The target was a bacterial thioredoxin, a member of a protein family that reduces disulfide bonds.

Target sequence: MAASDVTACPSCGTRNRVPKVAQGVPRCASCKAALPWLVEADEGDFTEVAADRLPVLVDLWADWCGPCRLIAPAVEQASRDLAGRLKVVKVDVDRSPGISARYGVQGIPTLLVLRDGREVDRQVGASGADALLAWVRAAVDA

The starting design, a 79-residue minibinder: MKFIKKLFKKKDKKSYKILKKIRKILNKIFKKLTGEDYPQYADWENEDDMNDDQFEAFIEDKEDFLDELIEAIEEKLKQ

Predicted starting complex, target first:
């Protein structure tokens, strides 16, 4: 059986399993380059998953949301572009309505930026990939 | 069904060290059987910064990953 939750290191190609819950920066076991960190969370683990010293980008989405699918590649690109500086956490609002309620999220897609578990910025609705990436980078740099 | 999780009820530093040794052995076996390296577990700068709940979840994930390696070896031995 093949290993699950494995991603290839962008620098050397080594396949690494990157866990949902940890603290600090995931690095490739072979070349030590920072790895993209993109995980899914639900109500059972969100508190532990989102409790990170890195800024956390929370992507609140659902299968029925067409615009959510349109921005998903840009969200994935943010995890690559900001490897070592950002953790991306995807939350399916149909499986985890309590998380939406916790942050007062009424429409999707909604992207939240958390620092130390506290919301410091949000973007409601879909945007173009370049605008989304610029917004995420600005939030991480602030 | 999960062999490693069944063996290690307590999530502590002694269990973590034993798991690391087991993983090294199993990786060598996998490479001998297949000619390829099994995927690695990502390295971490500051494992000490985790709270107790985070550490427990982190160790469970390592156990899950090791059980996946065992299953991969078992599958190859059946061929």
């Amino acid at each position: 059986m093949a290993a699950s939750d494995v991603t290839a290191c962008p620098s050397c190609g080594t396949r690494n399993r990157v866990p949902k819950v940890a603290q600090g920066v995931p690095r490739c076991a072979s070349c030590k380059a920072a790895l993209p960190w993109l995980v899914e969370a639900d109500e059972g683990d969100f508190t532990e998953v989102a409790a990170d010293r890195l800024p956390v980008l929370v992507d609140l989405w659902a299968d029925w949301c067409g615009p959510c699918r349109l921005i998903a590649p840009a969200v994935e690109q943010a995890s690559r572009d900001l490897a070592g500086r950002l953790k991306v956490v995807k939350v399916d609002v149909d499986r985890s309505p309590g998380i939406s309620a916790r942050y007062g999220v009424q429409g999707i897609p909604t992207l939240l930026v958390l620092r130390d578990g506290r919301e410091v910025d949000r973007q409601v609705g879909a945007s173009g990939a370049d605008a989304l990436l610029a917004w995420v980078r600005a939030a991480v740099d602030a | 069904m999960k062999f490693i999780k069944k063996l290690f009820k307590k999530k502590d530093k002694k269990s973590y060290k034993i798991l690391k040794k087991i993983r090294k052995i199993l990786n060598k076996i996998f490479k001998k059987l297949t000619g390829e390296d099994y995927p690695q577990y990502a390295d971490w700068e500051n494992e000490d910064d985790m709270n107790d709940d985070q550490f427990e979840a982190f160790i469970e994930d390592k156990e899950d990953f090791l059980d996946e390696l065992i299953e991969a070896i078992e599958e190859k031995l059946k061929q």

The site centered on the target's Thr14–Arg17 strand and the loop that followed, and extended to Trp37, Glu48 and Arg53. The binder met it with a short strand (residues 40–42), the flanking loops and its third helix. All structures and binding changes came from computer predictions of each complex, and none was measured.

## Mutant 1

In D37N/D61M/E71D, Asp37 had hydrogen-bonded to the backbone of target Arg15, Asp61 had formed a salt bridge with target Arg17, and Glu71 had grazed the target. Predicted affinity was much lower than for the starting design, and no reliable complex emerged. Losing the charge beside Arg17 was one possible cause.

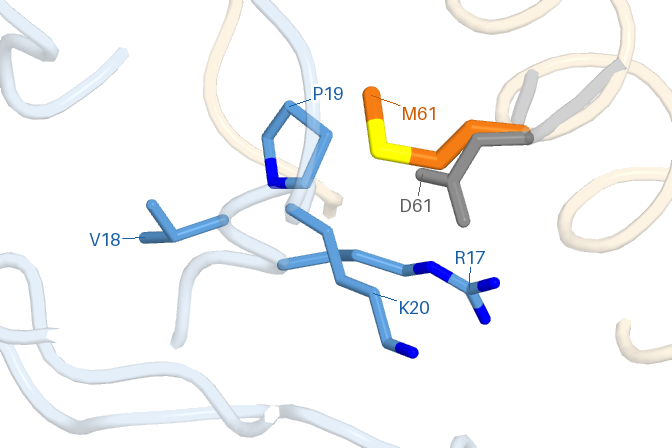
D61M, overlaid on the earlier pose near target Arg17 and Pro19, with the old side chain gray, the new one orange and target residues blue. These views use one predicted model apiece and draw its polar contacts as dashes; the text follows the consensus of the predictions, so the two can differ.

## Mutant 2

A42Y/D43S/E45Y replaced Ala42, which lay against target Val18, and two acids paired with target Lys32 and Arg27. It was expected to reduce affinity sharply. The binder's placement became uncertain, perhaps because tyrosine could not fit where alanine had.

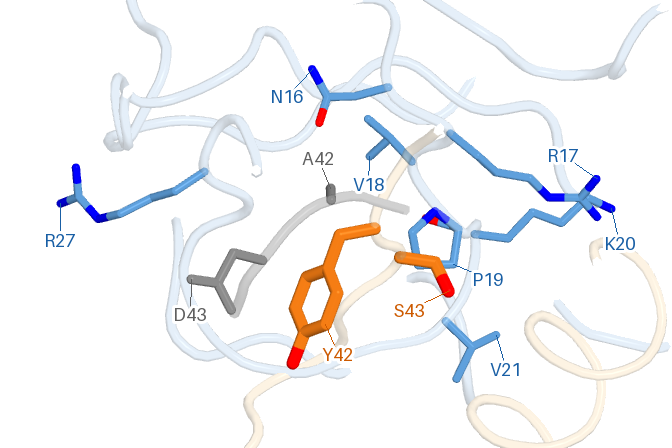
A42Y and D43S, overlaid on the earlier pose near target Val18 and Arg27.

## Mutant 3

Before Y38K/A57S, Tyr38 had only brushed target Ala3, while Ala57 rested on target Val21. The pair was predicted to diminish binding greatly. Ser57 still met Val21 and Lys38 skimmed target Arg15, but binder Ala42 lost target Val18. These modest shifts did not explain so large a drop.

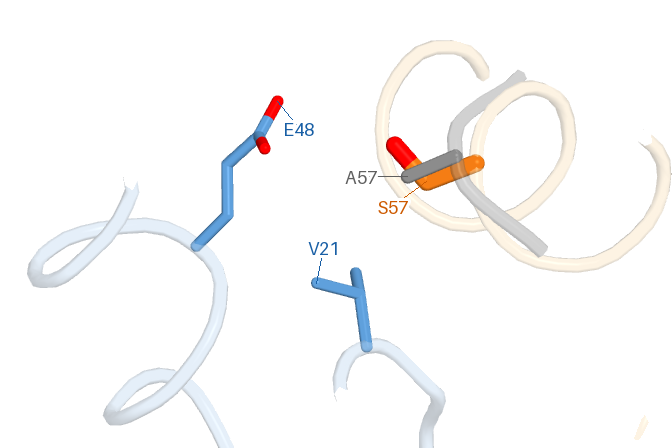
A57S beside target Val21 and Glu48.

## Mutant 4

Q40R/W44F changed Gln40, which lay against target Thr14 and Ala29, and Trp44, which filled a hollow lined by target Pro19, Ala22, Val25, Pro26 and Trp37. Predicted affinity was higher, and this became the working design. Arg40 added a hydrogen bond to target Ser30, Phe44 kept most of the hollow's contacts, and the third helix packed against target Glu48. Either the added bond or a better-fitting ring could have helped.

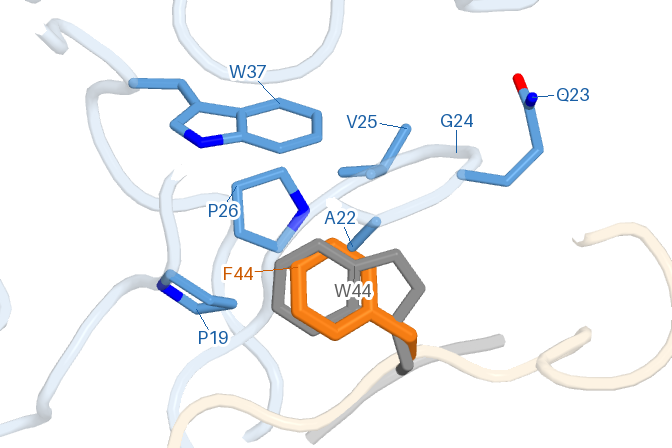
W44F among target Pro19, Ala22, Val25, Pro26 and Trp37.

## Mutant 5

R40D/F44Y revisited both positions, one bonded to target Ser30 and the other seated in the hollow. It was expected to reduce affinity relative to the working design. Tyr44 stayed seated, but Asp40 lost target Ser30 and Thr14. The short acid, or a hydroxyl in nonpolar surroundings, may have been responsible.

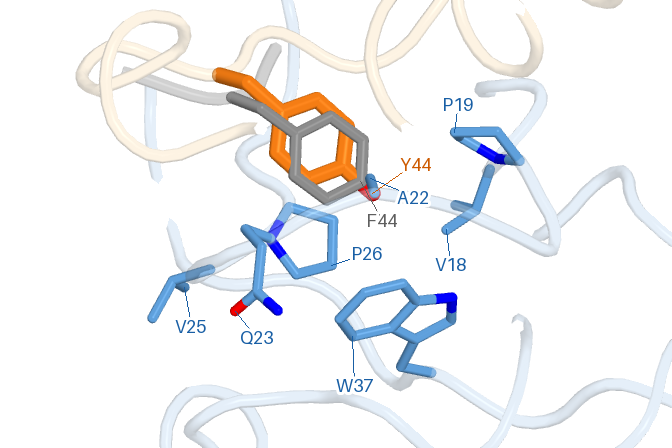
F44Y among target Pro19, Ala22, Pro26 and Trp37.

## Mutant 6

R40Q/D43E/D49E removed the arginine bonded to target Ser30 and lengthened the acids paired with target Lys32 and Arg53. Predicted affinity was essentially unchanged. Both salt bridges survived while the Ser30 bond disappeared, suggesting that this bond was dispensable.

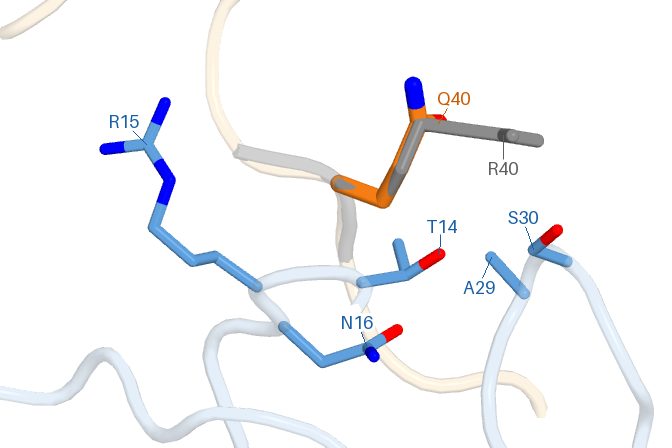
R40Q near target Thr14, Ala29 and Ser30.

## Mutant 7

In P39E/D43G/E45A, Pro39 had contacted target Val6 and Arg15, and the two acids had paired with target Lys32 and Arg27. Predicted affinity fell steeply. Glu39 gained a salt bridge to Arg15, but both older bridges vanished. Their joint loss, or a loop loosened by glycine, may have outweighed that gain.

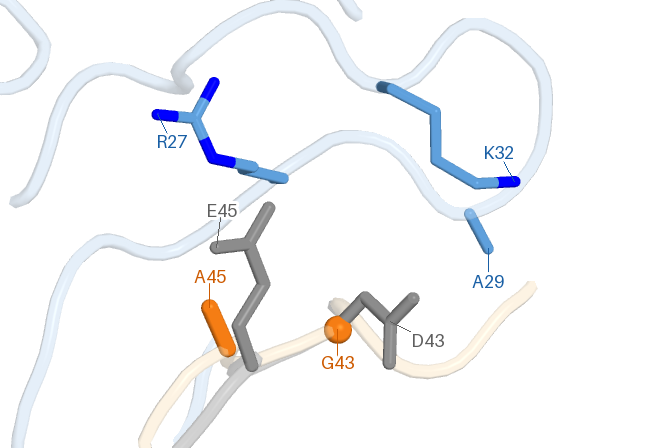
D43G and E45A near target Arg27 and Lys32.

## Mutant 8

Y41R/F58L/F65Y altered aromatic residues that covered target Arg17 (Tyr41, Phe65), Pro19 (Tyr41, Phe58) and Ala22 (Phe58). It was predicted to diminish binding severely. Tyr65 stayed on Arg17, but Arg41 made only glancing contact and Leu58 none that persisted. Flat rings probably suited the proline and arginine better than a smaller group or a like charge.

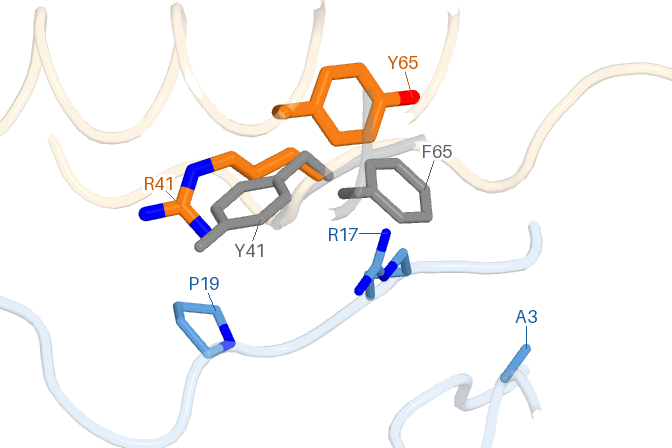
Y41R and F65Y near target Arg17 and Pro19.

## Mutant 9

Q54E/D61Q exchanged an amide and an acid. Gln54 had hydrogen-bonded to target Gln23 and the backbone of Glu48 and Ala51, while Asp61 had paired with target Arg17. Predicted affinity was far lower. Both new residues scarcely reached the target, plausibly because glutamate could not donate hydrogen bonds and glutamine could not form a salt bridge.

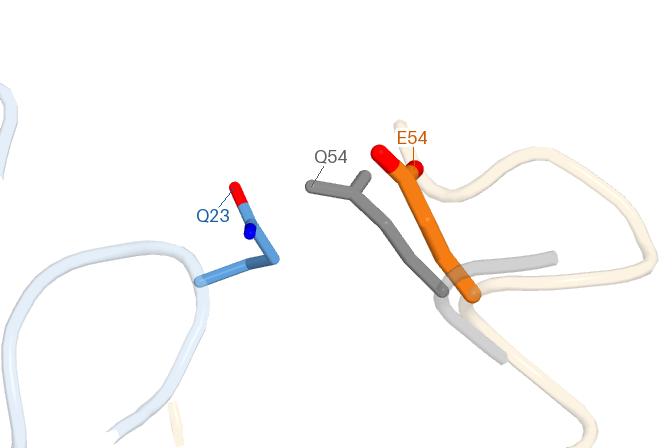
Q54E near target Gln23, with the old binder overlaid on the new pose.

## Mutant 10

E45L/E71V replaced Glu45, the salt-bridge partner of target Arg27, and the peripheral Glu71. Predicted binding held about level. Leu45 still lay along Arg27, so nonpolar contact apparently sufficed there.

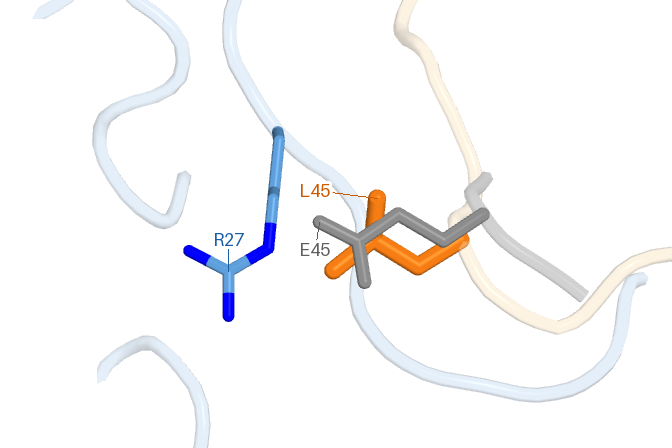
E45L beside target Arg27.

## Mutant 11

D43A/E68N removed the acids paired with target Lys32 and Arg17, respectively. Little change in affinity was predicted. Ala43 kept the backbone hydrogen bond to target Arg27, and Asn68 lost steady contact. Neither salt bridge seemed essential, though binder Asp61 remained available to Arg17.

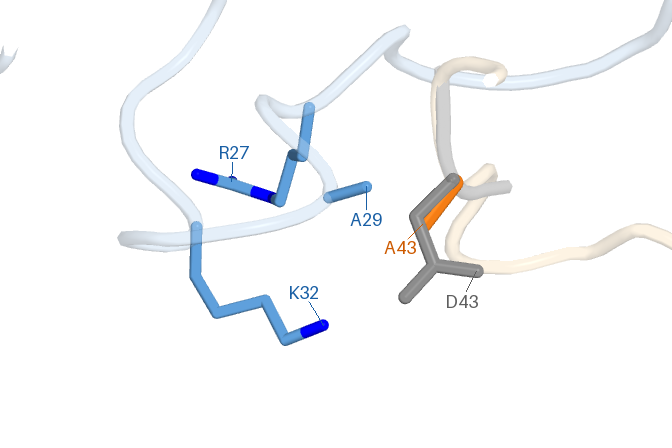
D43A near target Arg27, Ala29 and Lys32.

## Mutant 12

A42D/D43N/D61A changed the alanine against target Val18 and the acids facing target Lys32 and Arg17. It was expected to reduce affinity drastically, and no dependable pose was found. Since position 43 had tolerated losing its charge, the likelier causes were an acid crowded against Val18 or the missing Asp61.

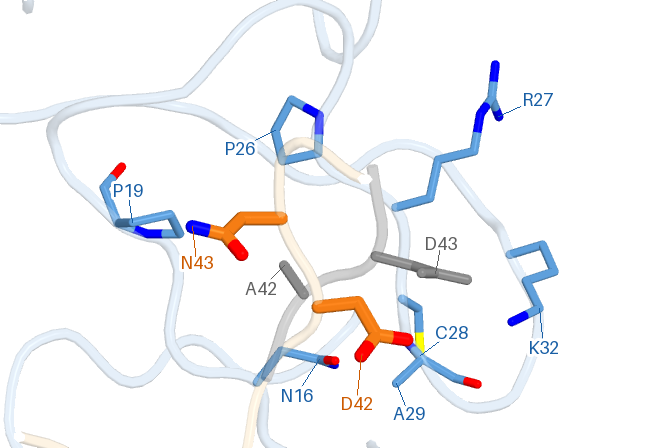
A42D and D43N, overlaid on the earlier pose near target Asn16, Arg27 and Lys32.

## Mutant 13

In F44S/M50L/F65I, Phe44 had occupied the hollow, Met50 had touched target Ala22 and Gln23, and Phe65 had covered target Arg17. Predicted affinity was much lower, without a trustworthy binding geometry. Serine probably left the hollow unfilled, although the other substitutions could also have contributed.

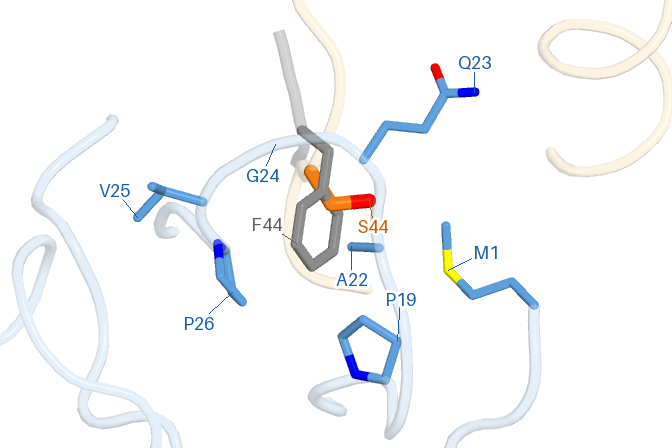
F44S near target Pro19, Ala22, Val25 and Pro26.

## Mutant 14

P39I/M50F/D53N replaced Pro39 on target Val6 and Arg15, Met50 on target Ala22 and Gln23, and Asp53 beside target Glu48. The combination was predicted to boost binding and became the working design. All three kept their partners. Asn53 removed a likely repulsion from Glu48, and the larger nonpolar groups may have packed better, but their contributions could not be separated.

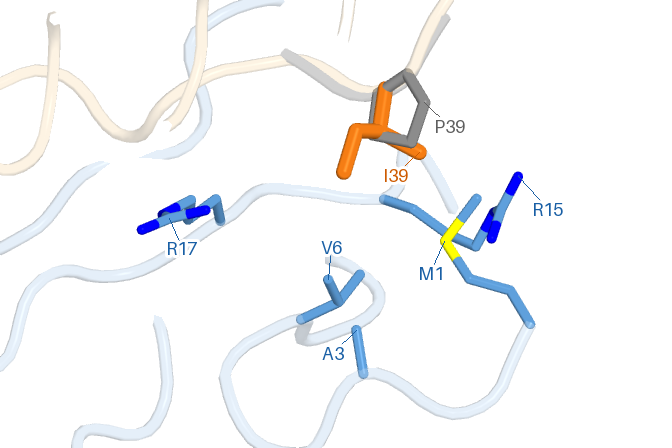
P39I near target Val6 and Arg15.

## Mutant 15

D43S/E74I changed the partner of target Lys32 and a glutamate with no lasting target contact. Predicted affinity stayed close to that of the new working design. Ser43 lost the salt bridge but kept its backbone bond to target Arg27, again suggesting that the acid was optional.

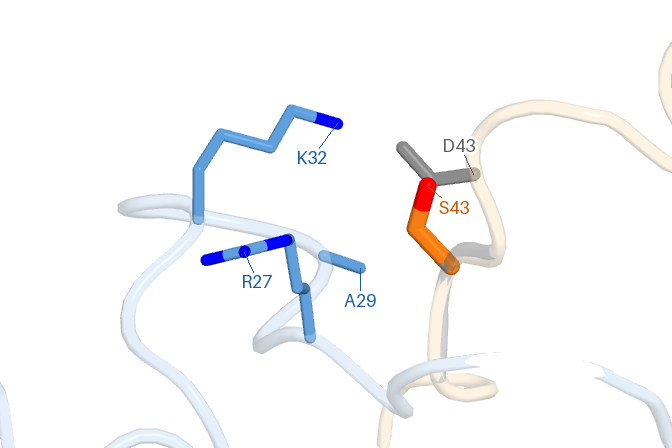
D43S near target Arg27, Ala29 and Lys32.

## Mutant 16

A42F/F44Y enlarged the alanine against target Val18 and added a hydroxyl to the ring in the hollow. A large loss of affinity was predicted, and the binder had no convincing placement. Tyr44 had stayed seated in mutant 5, so crowding at position 42 was the stronger suspect.

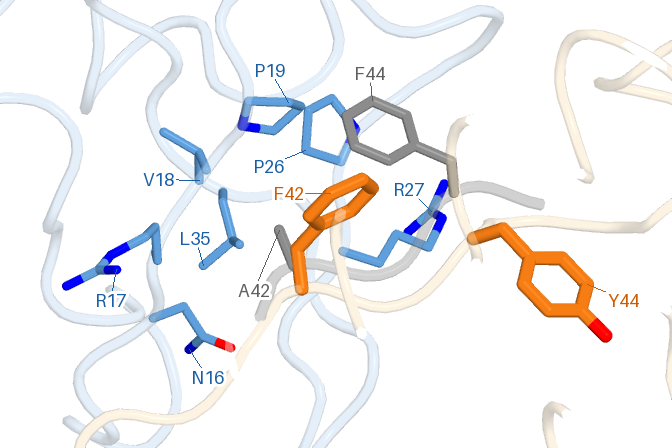
A42F and F44Y, overlaid on the earlier pose near target Val18, Pro19 and Pro26.

## Mutant 17

R40D/E45L replaced Arg40, on target Thr14 and Ala29, and Glu45, paired with target Arg27. Predicted affinity was lower. Both kept their packing, but the salt bridge went and binder Gln54 lost target Glu48. Leu45 had been tolerated in mutant 10, which implicated Asp40, possibly through repulsion within this acidic part of the binder.

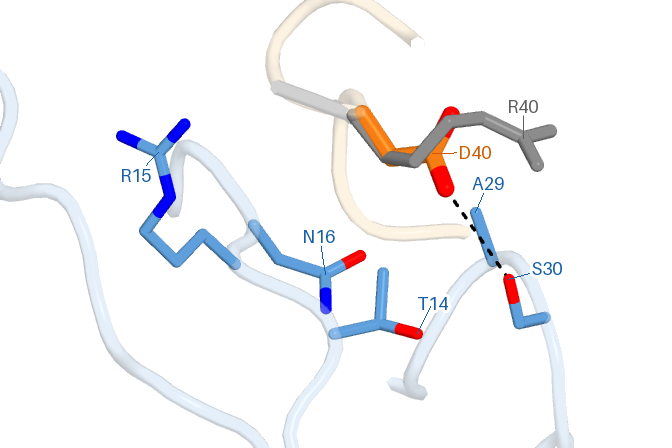
R40D near target Thr14, Ala29 and Ser30.

## Mutant 18

In M1N/D43S/Q54A, Met1 had no stable target contact, Asp43 had paired with target Lys32, and Gln54 had bonded to target Gln23, Glu48 and Ala51. It was predicted to diminish binding strongly, leaving the pose unresolved. Because Ser43 had been tolerated, losing the hydrogen bonds of Gln54 was the likeliest explanation.

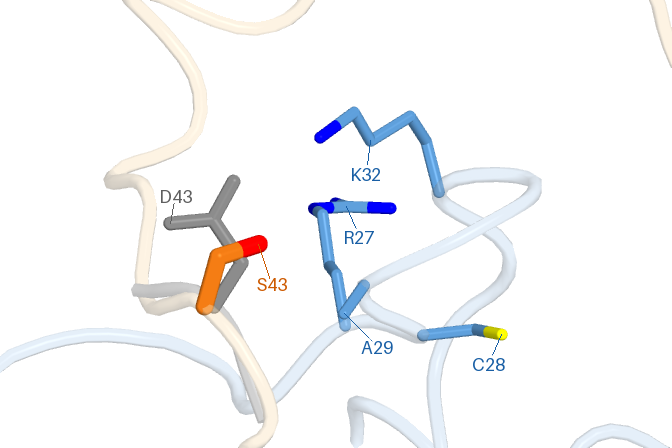
D43S near target Arg27, Ala29 and Lys32.

## The resulting design

The best design was mutant 14, which carried P39I/Q40R/W44F/M50F/D53N. Its interface was modelled with confidence, and its predicted affinity was much higher than that of the starting design.

Final sequence: MKFIKKLFKKKDKKSYKILKKIRKILNKIFKKLTGEDYIRYADFENEDDFNDNQFEAFIEDKEDFLDELIEAIEEKLKQ

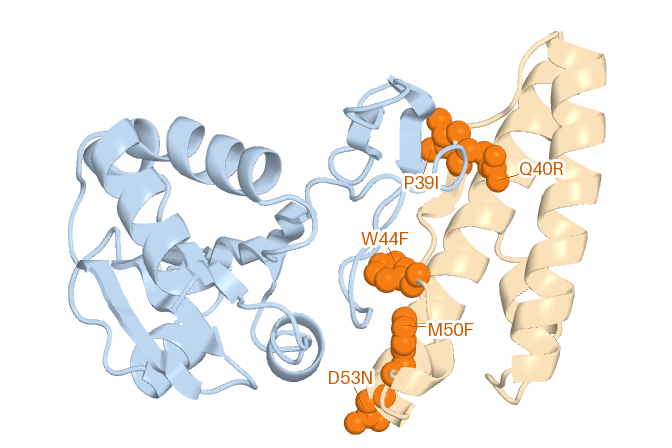
The final complex, with the target pale blue, the binder pale orange and the substituted side chains as orange spheres.

## What the target wanted

Most substitutions came in groups, so preferences at single positions remained inferences. The predictions favored a binder strand paired backbone to backbone with target Arg15 and Arg17, with a small alanine at 42 against target Val18. They favored phenylalanine at 44 in the hollow, and aromatic rings at 41, 58 and 65 over target Arg17 and Pro19. On the helix, they favored Gln54 for its hydrogen bonds and Asp61 opposite target Arg17. Nonpolar Ile39 and Phe50, together with neutral Asn53 beside target Glu48, improved predicted binding as a set.

The salt bridges from binder positions 43, 45 and 68 appeared expendable, though not necessarily all at once. The predictions argued against bulk or charge at 42, an acid at 40, a small polar residue at 44, and giving up Gln54, Asp61 or the aromatic cover.